# Substitutions in a minibinder against a bacterial DAGKc domain-containing protein

Target, a bacterial DAGKc domain-containing protein: MYYYIYDEFVSNKKYERELIAIENRLADLGIAGRVARLALFKHAEALIADELRRGQIETVVVVGNDQTVHKVSDAISGYDVALGLIPLGPDNQFGKMLGIPLGVAAVDVLSARNIEVIDVGRLNGQRFVTGVCFPRQIGTVICDNRFTMKTERAGVIEVRNLACEADPSGGMGNPTDGLLETVIAVEPKSFFFHRASSRKKSVVGSKEIEIDFPETVIATADGKKVESSHFSITVEPLALKVITGKERMF

Starting minibinder, the first template: MIYKIKYKDDSVVFEYELDPGEEVEIEELPEGNVRFTFPNGLTGIFEDTKFSDLVVEIVPAEQ

Here is the predicted structure of the unmutated complex.
């Protein structure tokens, strides 16, 4: 059985025609199911867990964006269910990395039911599915309690399962090898001479990452801001079944 | 002993504490990358980098 989780923002009238088309296509393909509207529930996580405990749900479908995935991914942890997406509106980097089109076309991907099992990450206890990004930071990174990276100038630190953004020209992590990739890209000392051609990146794969900063910084995990001076990141190998499209980036 | 790998401009310094008998493998790849492999199996890549861009040092561990 399919269980559809509608984010609050999709109740906006501008999505009404698209939601009607989506619901008609779900019915046409015989995959209509139960619906929960996050706008109507104070304790959405508990409601989702109660449904999953009944044992009839095989697929949980997010109708929303990256923030919706972030809300739902912890709630389905520990249940043998697949995650599907119907991406709407802005900020759909995860859906893009899974090769899932926006709107009604995503319903055909759900119906085709091509399942991949991927790793996910945890950042200070919170699950993330794409990556964690630390822009313009100086810090110390410890990988697997043995390898230390120290930055002497501000740069980008990215811990990726897939990537923080779906950039076709950028690197993509391997979300099936049980590792997260820590990428460090620092600005050269002579930035104006080296801007176009001298950027250097270092990439290390590991299972546990500890990052310390001298001050509180703002990181982004699946597009959501997290503030701390210390970040503990771990991989959960092969912890998430996802329905993917043919254009997936991994 | 501490195995250090860094760019010549000190922009990033990588450190690994070697136990006795442990060695680090470093390999320049045909694609213009440098790969290093640590005794615990941890592997890293310096992208668009040659050996001549890096400095390797082995120093005593600080107590």
């Amino acid at each position: 059985m399919y269980y559809y989780i509608y984010d609050e923002f999709v109740s906006n009238k501008k999505y009404e025609r698209e939601l009607i088309a989506i619901e008609n296509r779900l019915a046409d393909l015989g995959i209509a199911g139960r619906v929960a509207r996050l706008a109507l529930f104070k304790h959405a996580e508990a409601l989702i867990a109660d449904e999953l405990r009944r044992g009839q749900i095989e697929t949980v479908v997010v109708v929303g964006n990256d923030q919706t995935v972030h809300k739902v991914s912890d709630a389905i942890s520990g249940y043998d269910v697949a995650l599907g997406l119907i991406p709407l509106g802005p900020d759909n980097q995860f859906g893009k990395m899974l090769g899932i089109p926006l709107g009604v076309a995503a319903v055909d991907v759900l119906s085709a039911r091509n399942i991949e099992v991927i790793d996910v990450g945890r950042l200070n206890g919170q699950r993330f599915v794409t990556g964690v990004c630390f822009p313009r930071q100086i810090g110390t990174v410890i990988c697997d309690n043995r390898f230390t990276m120290k930055t002497e100038r501000a740069g980008v630190i990215e811990v990726r399962n897939l990537a923080c953004e779906a950039d076709p020209s950028g690197g993509m992590g391997n979300p099936t090898d049980g590792l997260l990739e820590t990428v460090i890209a620092v600005e050269p000392k002579s930035f104006f001479f080296h801007r176009a051609s001298s950027r250097k990146k270092s990439v290390v794969g590991s299972k546990e990452i500890e990052i310390d900063f001298p001050e509180t910084v703002i990181a982004t995990a699946d597009g959501k801001k997290v503030e701390s001076s210390h970040f503990s990141i771990t991989v959960e190998p092969l912890a998430l079944k996802v329905i993917t499209g043919k254009e997936r980036m991994f | 002993m501490i195995y250090k790998i860094k760019y010549k401009d000190d922009s990033v310094v990588f450190e690994y504490e070697l136990d006795p008998g442990e060695e680090v493998e470093i390999e320049e790849l045909p694609e213009g990358n440098v790969r290093f492999t640590f005794p615990n199996g941890l592997t890293g890549i310096f992208e668009d980098t040659k050996f001549s861009d890096l400095v390797v040092e082995i120093v005593p561990a600080e107590q």

All structures and effects on binding here are computed estimates, and none has been tested by experiment.

## D9→Y/S11→D/F46→D

Can I order the binder with D9→Y/S11→D/F46→D without worrying about losing binding?

Prediction: No, binding likely drops sharply. In the template, binder D9 forms a salt bridge with target R153, binder S11 pairs its backbone with target E152, and binder F46 grazes target K201 and S202. The candidate cannot be placed reliably on the target, and no single substitution can be blamed. The template stays.

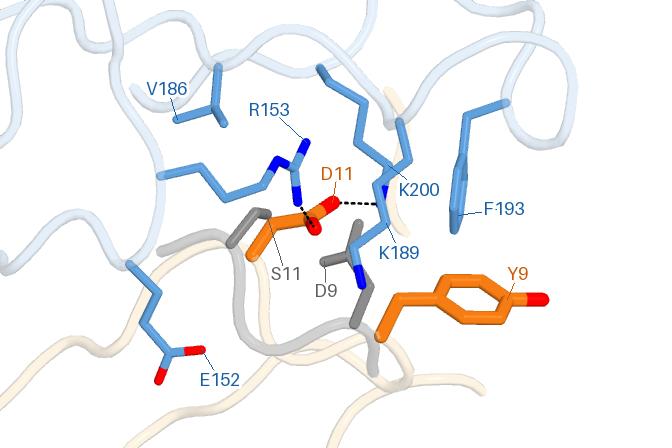
Binder S11→D and D9→Y near target E152, R153 and K200, with old side chains gray, new ones orange and target residues blue. Each close-up shows one of several predicted models, with close polar atoms joined by dashes; the description keeps to bonds found in a majority of the models.

## I45→F

How would you characterise the binding outcome of I45→F?

Prediction: Essentially unchanged binding is expected. Binder position 45, in strand 5, hydrogen-bonds backbone to backbone with target V203 as either isoleucine or phenylalanine. Binder F36 picks up contact with target V204, to no evident benefit. The template is kept.

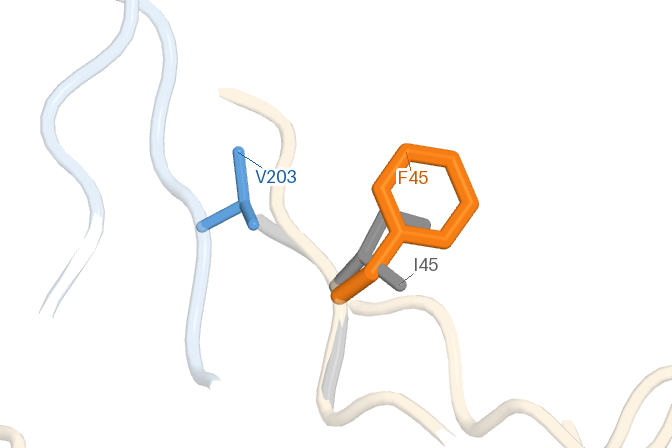
Binder I45→F beside target V203.

## I45→D

Does the I45→D candidate still hold onto the target as well as the template?

Prediction: Yes, about as well in the model. Aspartate also keeps the backbone bond to target V203. With aliphatic, aromatic and acidic residues all tolerated, this position probably contributes through its main chain. The template retains I45.

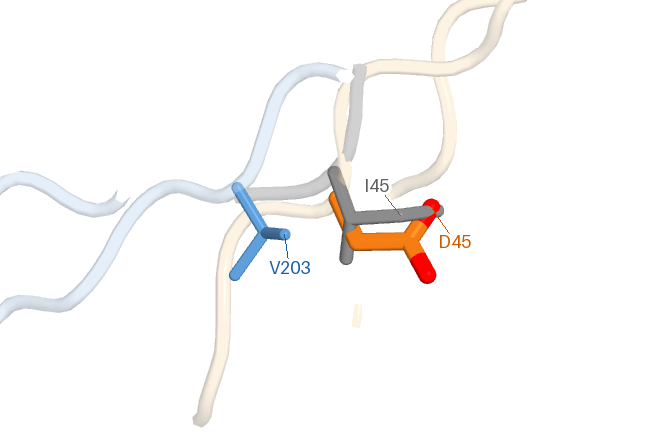
Binder I45→D beside target V203.

## D48→N

Which direction does affinity for the target move with D48→N?

Prediction: Nowhere much; computed affinity stays put. Binder D48 sits in a loop with no consistent target contact, and asparagine only brushes target S197, so the charge seems to matter little. The substitution is not carried forward.

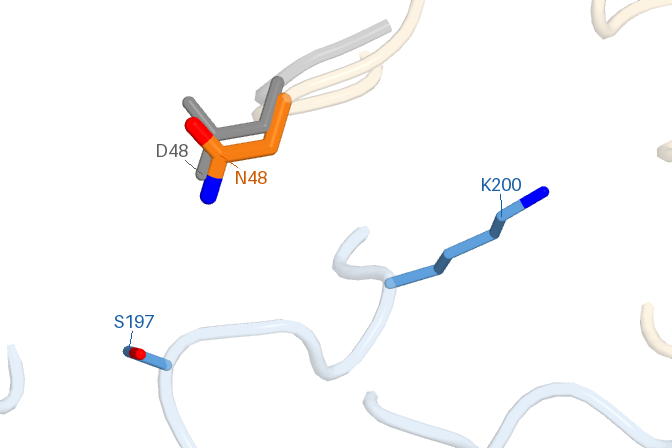
Binder D48→N with target S197 and K200.

## E15→I

Is E15→I likely to make the binder stickier toward the target?

Prediction: No, binding is expected to stay about level. Binder E15, in strand 2, has a backbone hydrogen bond to target T148 and a salt bridge to target K150. Isoleucine keeps the backbone bond and rests against the lysine instead, while binder F14 gains contact with target V204. Nonpolar packing may make up for the lost charge pair. The template keeps E15.

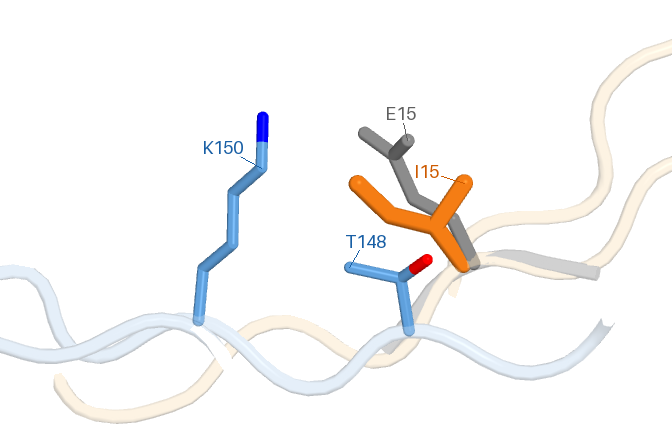
Binder E15→I with target T148 and K150.

## V12→I

Does the V12→I candidate lose affinity for the target?

Prediction: No, it gains predicted affinity. Binder V12, in strand 2, lies against target V186. Isoleucine, a carbon larger, also reaches target I184, K200, K201 and S202, and plausibly fills this partly nonpolar patch better. Elsewhere, binder S11 gains a backbone hydrogen bond to target T151, binder F14 meets target V204, and binder E47 forms a salt bridge with target K201. This candidate becomes the template.

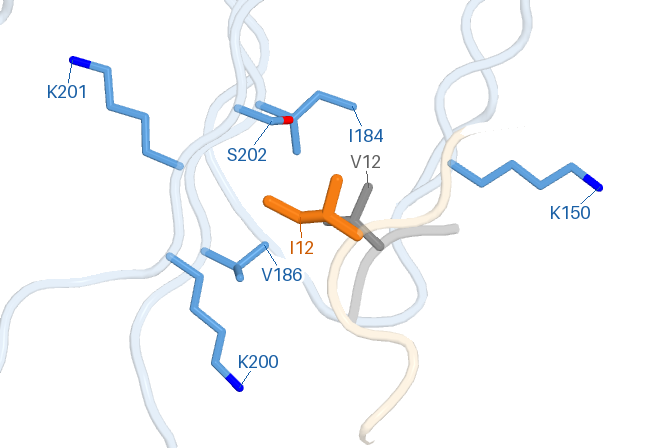
Binder V12→I among target I184, V186, K200, K201 and S202.

## Y7→R/V13→P/E15→V

Can I order Y7→R/V13→P/E15→V without worrying about losing binding?

Prediction: No, a large drop is expected. In the template, binder Y7 leans on target K200, while binder V13 and E15 pair their backbones with target K150 and T148. Binder E15 also has its salt bridge to target K150. The candidate has no dependable modelled placement. Proline lacks an amide hydrogen and may disrupt the strand pairing, but its effect is not isolated. The template is unchanged.

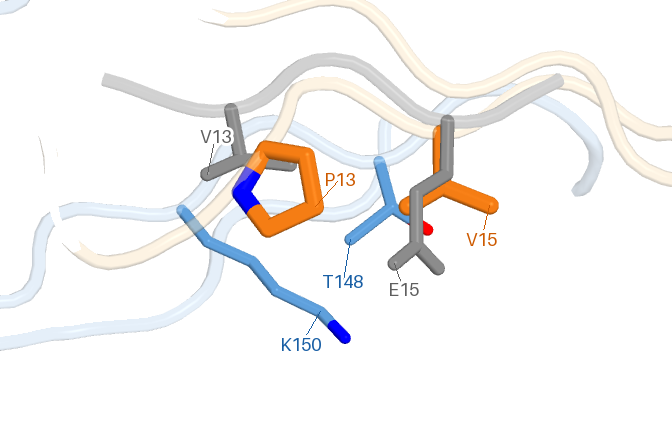
Binder E15→V and V13→P near target T148 and K150, with the candidate laid onto the template's pose.

## E15→N

How would you characterise the binding outcome of E15→N?

Prediction: Severely impaired binding in the model. Asparagine keeps the backbone bond to target T148 but gives up both the salt bridge and the packing with target K150. Binder D9 also loses its salt bridges to target R153 and K200, and binder S11 its bond to target T151. Since isoleucine is tolerated in the earlier template, position 15 seems to need some hold on target K150, whether by charge or by packing. E15 stays.

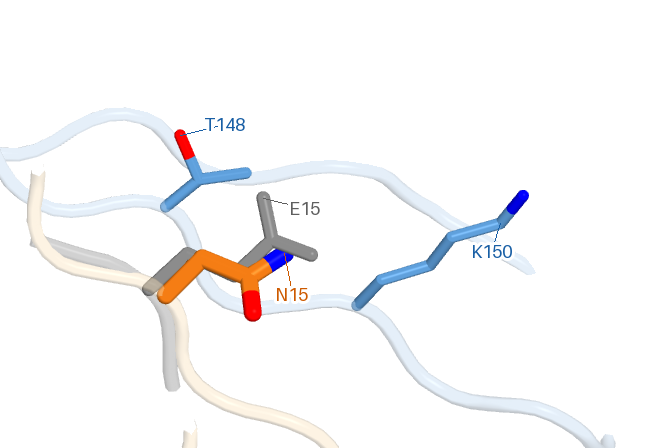
Binder E15→N with target T148 and K150.

## I12→N/F14→Q/E15→I

Does the I12→N/F14→Q/E15→I candidate still hold onto the target as well as the template?

Prediction: No, it is predicted to hold on far less well, with no trustworthy bound arrangement. In the template, binder I12 covers target I184 and V186, binder F14 covers target F147, M149, S202 and V204, and binder E15 engages target K150. Polar amides at 12 and 14 probably suit these largely nonpolar surfaces poorly. E15→I alone is neutral in the earlier template, which casts suspicion on the other two without separating them. None is kept.

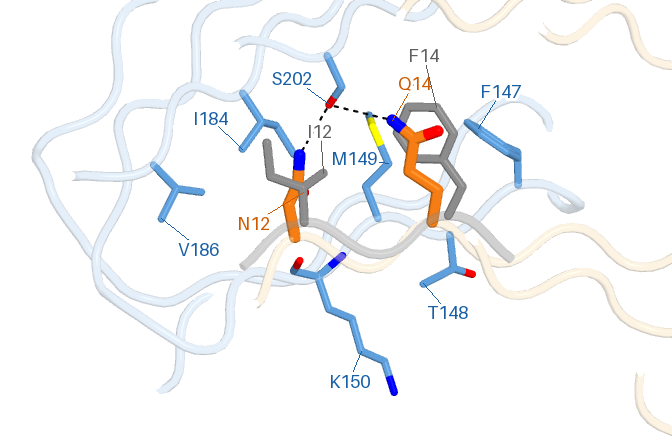
Binder F14→Q and I12→N near target F147, M149, I184 and V186.

## Y7→I/E22→A/L42→N

Which direction does affinity move with Y7→I/E22→A/L42→N?

Prediction: Steeply downward, as computed. Binder position 7 still touches target K200, but alanine removes the salt bridge from binder E22 to target R146. In strand 5, binder L42 trades its packing against target F147 and V204 for asparagine's hydrogen bond to target D144. Binder D9 loses its salt bridges too. Lost charge pairing and lost nonpolar cover could both contribute. The template stands.

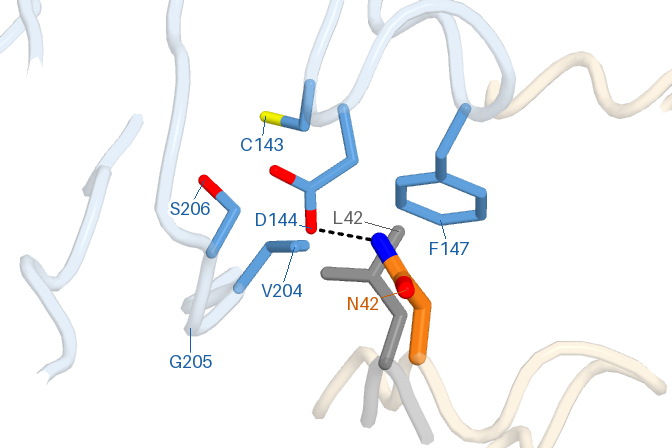
Binder L42→N near target C143, D144, F147 and V204.

## D10→G/S11→G/E47→Y

Is D10→G/S11→G/E47→Y likely to make the binder stickier?

Prediction: Yes, it is expected to be stickier. Binder position 10 only skims the target before and after. Binder G11 hydrogen-bonds through its backbone to target E152, replacing serine's bond to target T151; glycine's flexibility may help the loop settle there. Binder Y47 gives up glutamate's salt bridge to target K201 but keeps the backbone bond and packing, and extends onto target V203. Binder D9 loses its salt bridges here as well, so they appear dispensable. The gain belongs to the three substitutions together, and all enter the template.

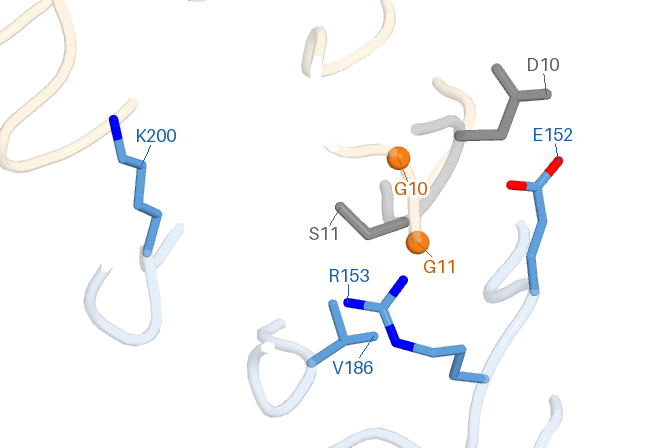
Binder S11→G and D10→G near target E152, R153, V186 and K200.

## F46→L

Does the F46→L candidate lose affinity for the target?

Prediction: No, modelled affinity rises. Phenylalanine and leucine at this strand 5 position both sit against target S202, so the local contact does not explain the gain. Elsewhere, binder D9 and E15 regain salt bridges to target K200 and K150, while binder Y7 loses a hydrogen bond to target S202. The smaller side chain may let the binder seat itself a little differently. L46 joins the template.

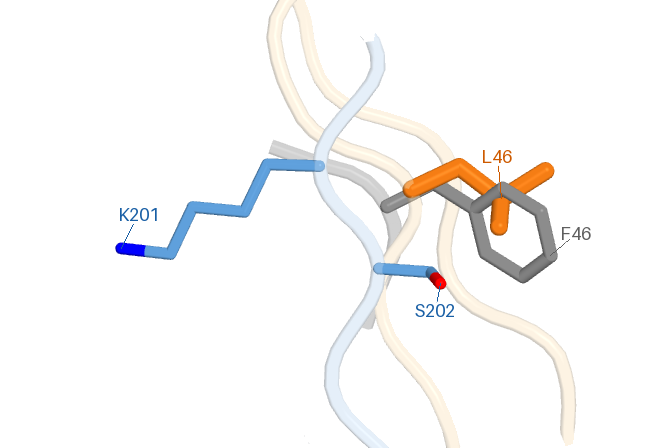
Binder F46→L beside target K201 and S202.

## E17→Y

Can I order E17→Y without worrying about losing binding?

Prediction: Yes, binding is expected to hold steady. Binder position 17, in strand 2, hydrogen-bonds to target R146 through the backbone with either residue, which suggests that the side chain matters little. The template keeps E17.

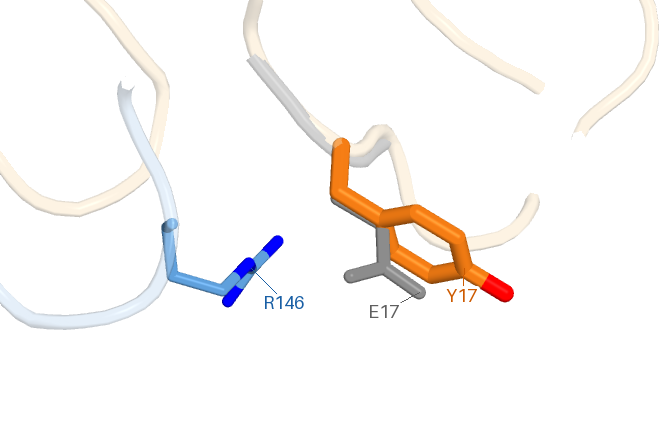
Binder E17→Y beside target R146.

## I12→V/D19→E/Y47→Q

How would you characterise the binding outcome of I12→V/D19→E/Y47→Q?

Prediction: Greatly impaired binding is expected. Binder V12 touches target V186, where isoleucine contacts target T151 and I184. The salt bridge from binder D19 to target R146 fades to a glancing contact with the longer glutamate, despite the same charge. Binder Q47 holds target K201 but no longer reaches target V203, and binder F36 leaves target F147 and V204. These effects cannot be separated, and the template stays.

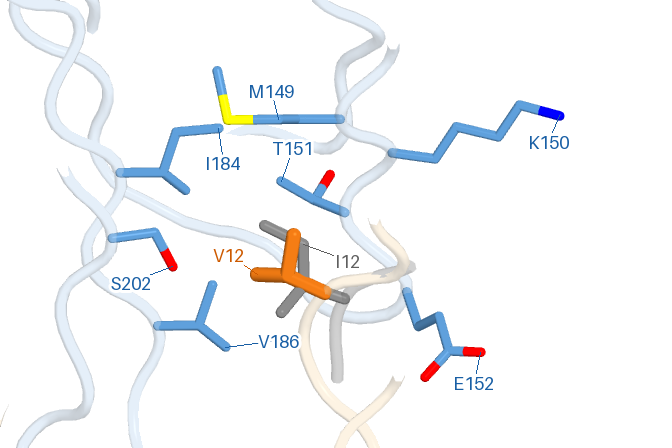
Binder I12→V near target T151, I184 and V186.

## Y7→D/G10→E/I12→F

Does the Y7→D/G10→E/I12→F candidate still hold onto the target as well as the template?

Prediction: No, its computed hold is much weaker. Binder D7 replaces packing against target K200 with a salt bridge, while binder D9 loses its own bridge to that lysine. Binder E10 makes only faint contact, and binder G11 loses a hydrogen bond to target E152. Binder F12 spreads over target I184, V186, K200, K201 and S202, so broader contact does not guarantee a better design. A stiffer loop or an oversized ring could be responsible, but neither is isolated. The template is retained.

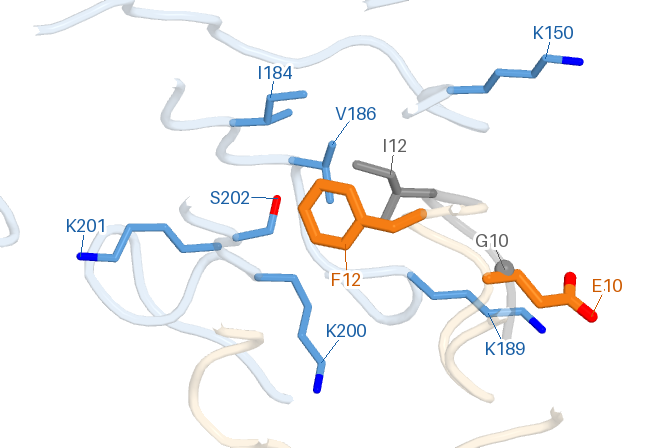
Binder I12→F and G10→E near target I184, V186, K189 and K200.

## Y7→I/E15→K/D48→S

Which direction does affinity move with Y7→I/E15→K/D48→S?

Prediction: Far downward in the model. Binder I7 loses tyrosine's contact with target K200, although binder S48 gains a backbone hydrogen bond to that lysine. Binder K15 keeps the backbone bond to target T148 but loses the salt bridge to target K150, which it may now repel. Binder G11 also loses bonds to target E152 and R153. The charge reversal is a plausible cause, though not an isolated one. The template stays.

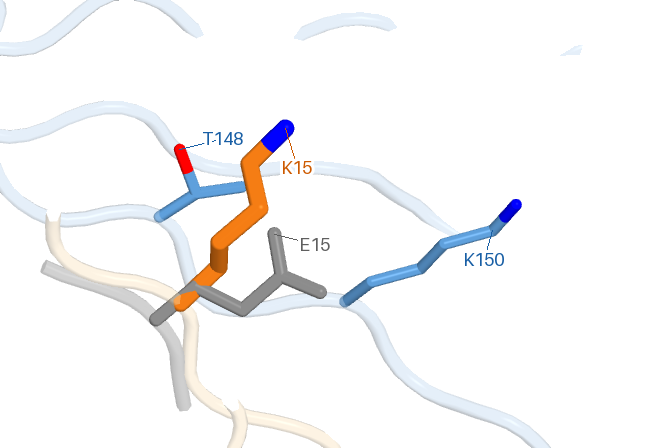
Binder E15→K with target T148 and K150.

## The resulting design

The best design carries D10→G/S11→G/V12→I/F46→L/E47→Y. It is predicted to bind far better than the starting minibinder, and its interface is modelled with confidence.

Its sequence: MIYKIKYKDGGIVFEYELDPGEEVEIEELPEGNVRFTFPNGLTGILYDTKFSDLVVEIVPAEQ

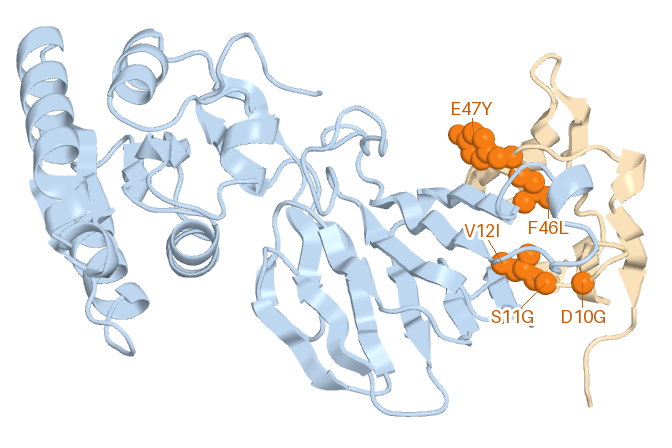
The whole final complex, with the target pale blue, the binder pale orange and side chains that differ from the start as orange spheres.

## What this target wants from a binder

The predictions favor backbone pairing along two stretches of the target. Binder positions 11, 13, 15 and 17 follow target R146 to R153, and binder positions 43, 45 and 47 follow target K201 to G205. Binder positions 17 and 45, which make only backbone bonds, tolerate the side chains tried.

They also favor nonpolar packing: isoleucine at binder position 12 near target I184, and binder F14, Y16, F36, F38 and L42 around target F147. Leucine is preferred to phenylalanine at binder position 46, while G10, G11 and Y47 are supported as a set. Among charged contacts, binder D19 and E22 meet target R146, and binder position 15 fares best when it engages target K150, as glutamate or isoleucine does.

The predictions argue directly against asparagine at binder position 15. On the weaker evidence of combined substitutions, they also discourage proline in strand 2, polar residues at 12, 14 and 42, phenylalanine at 12, lysine at 15, and giving up the salt bridges to target R146.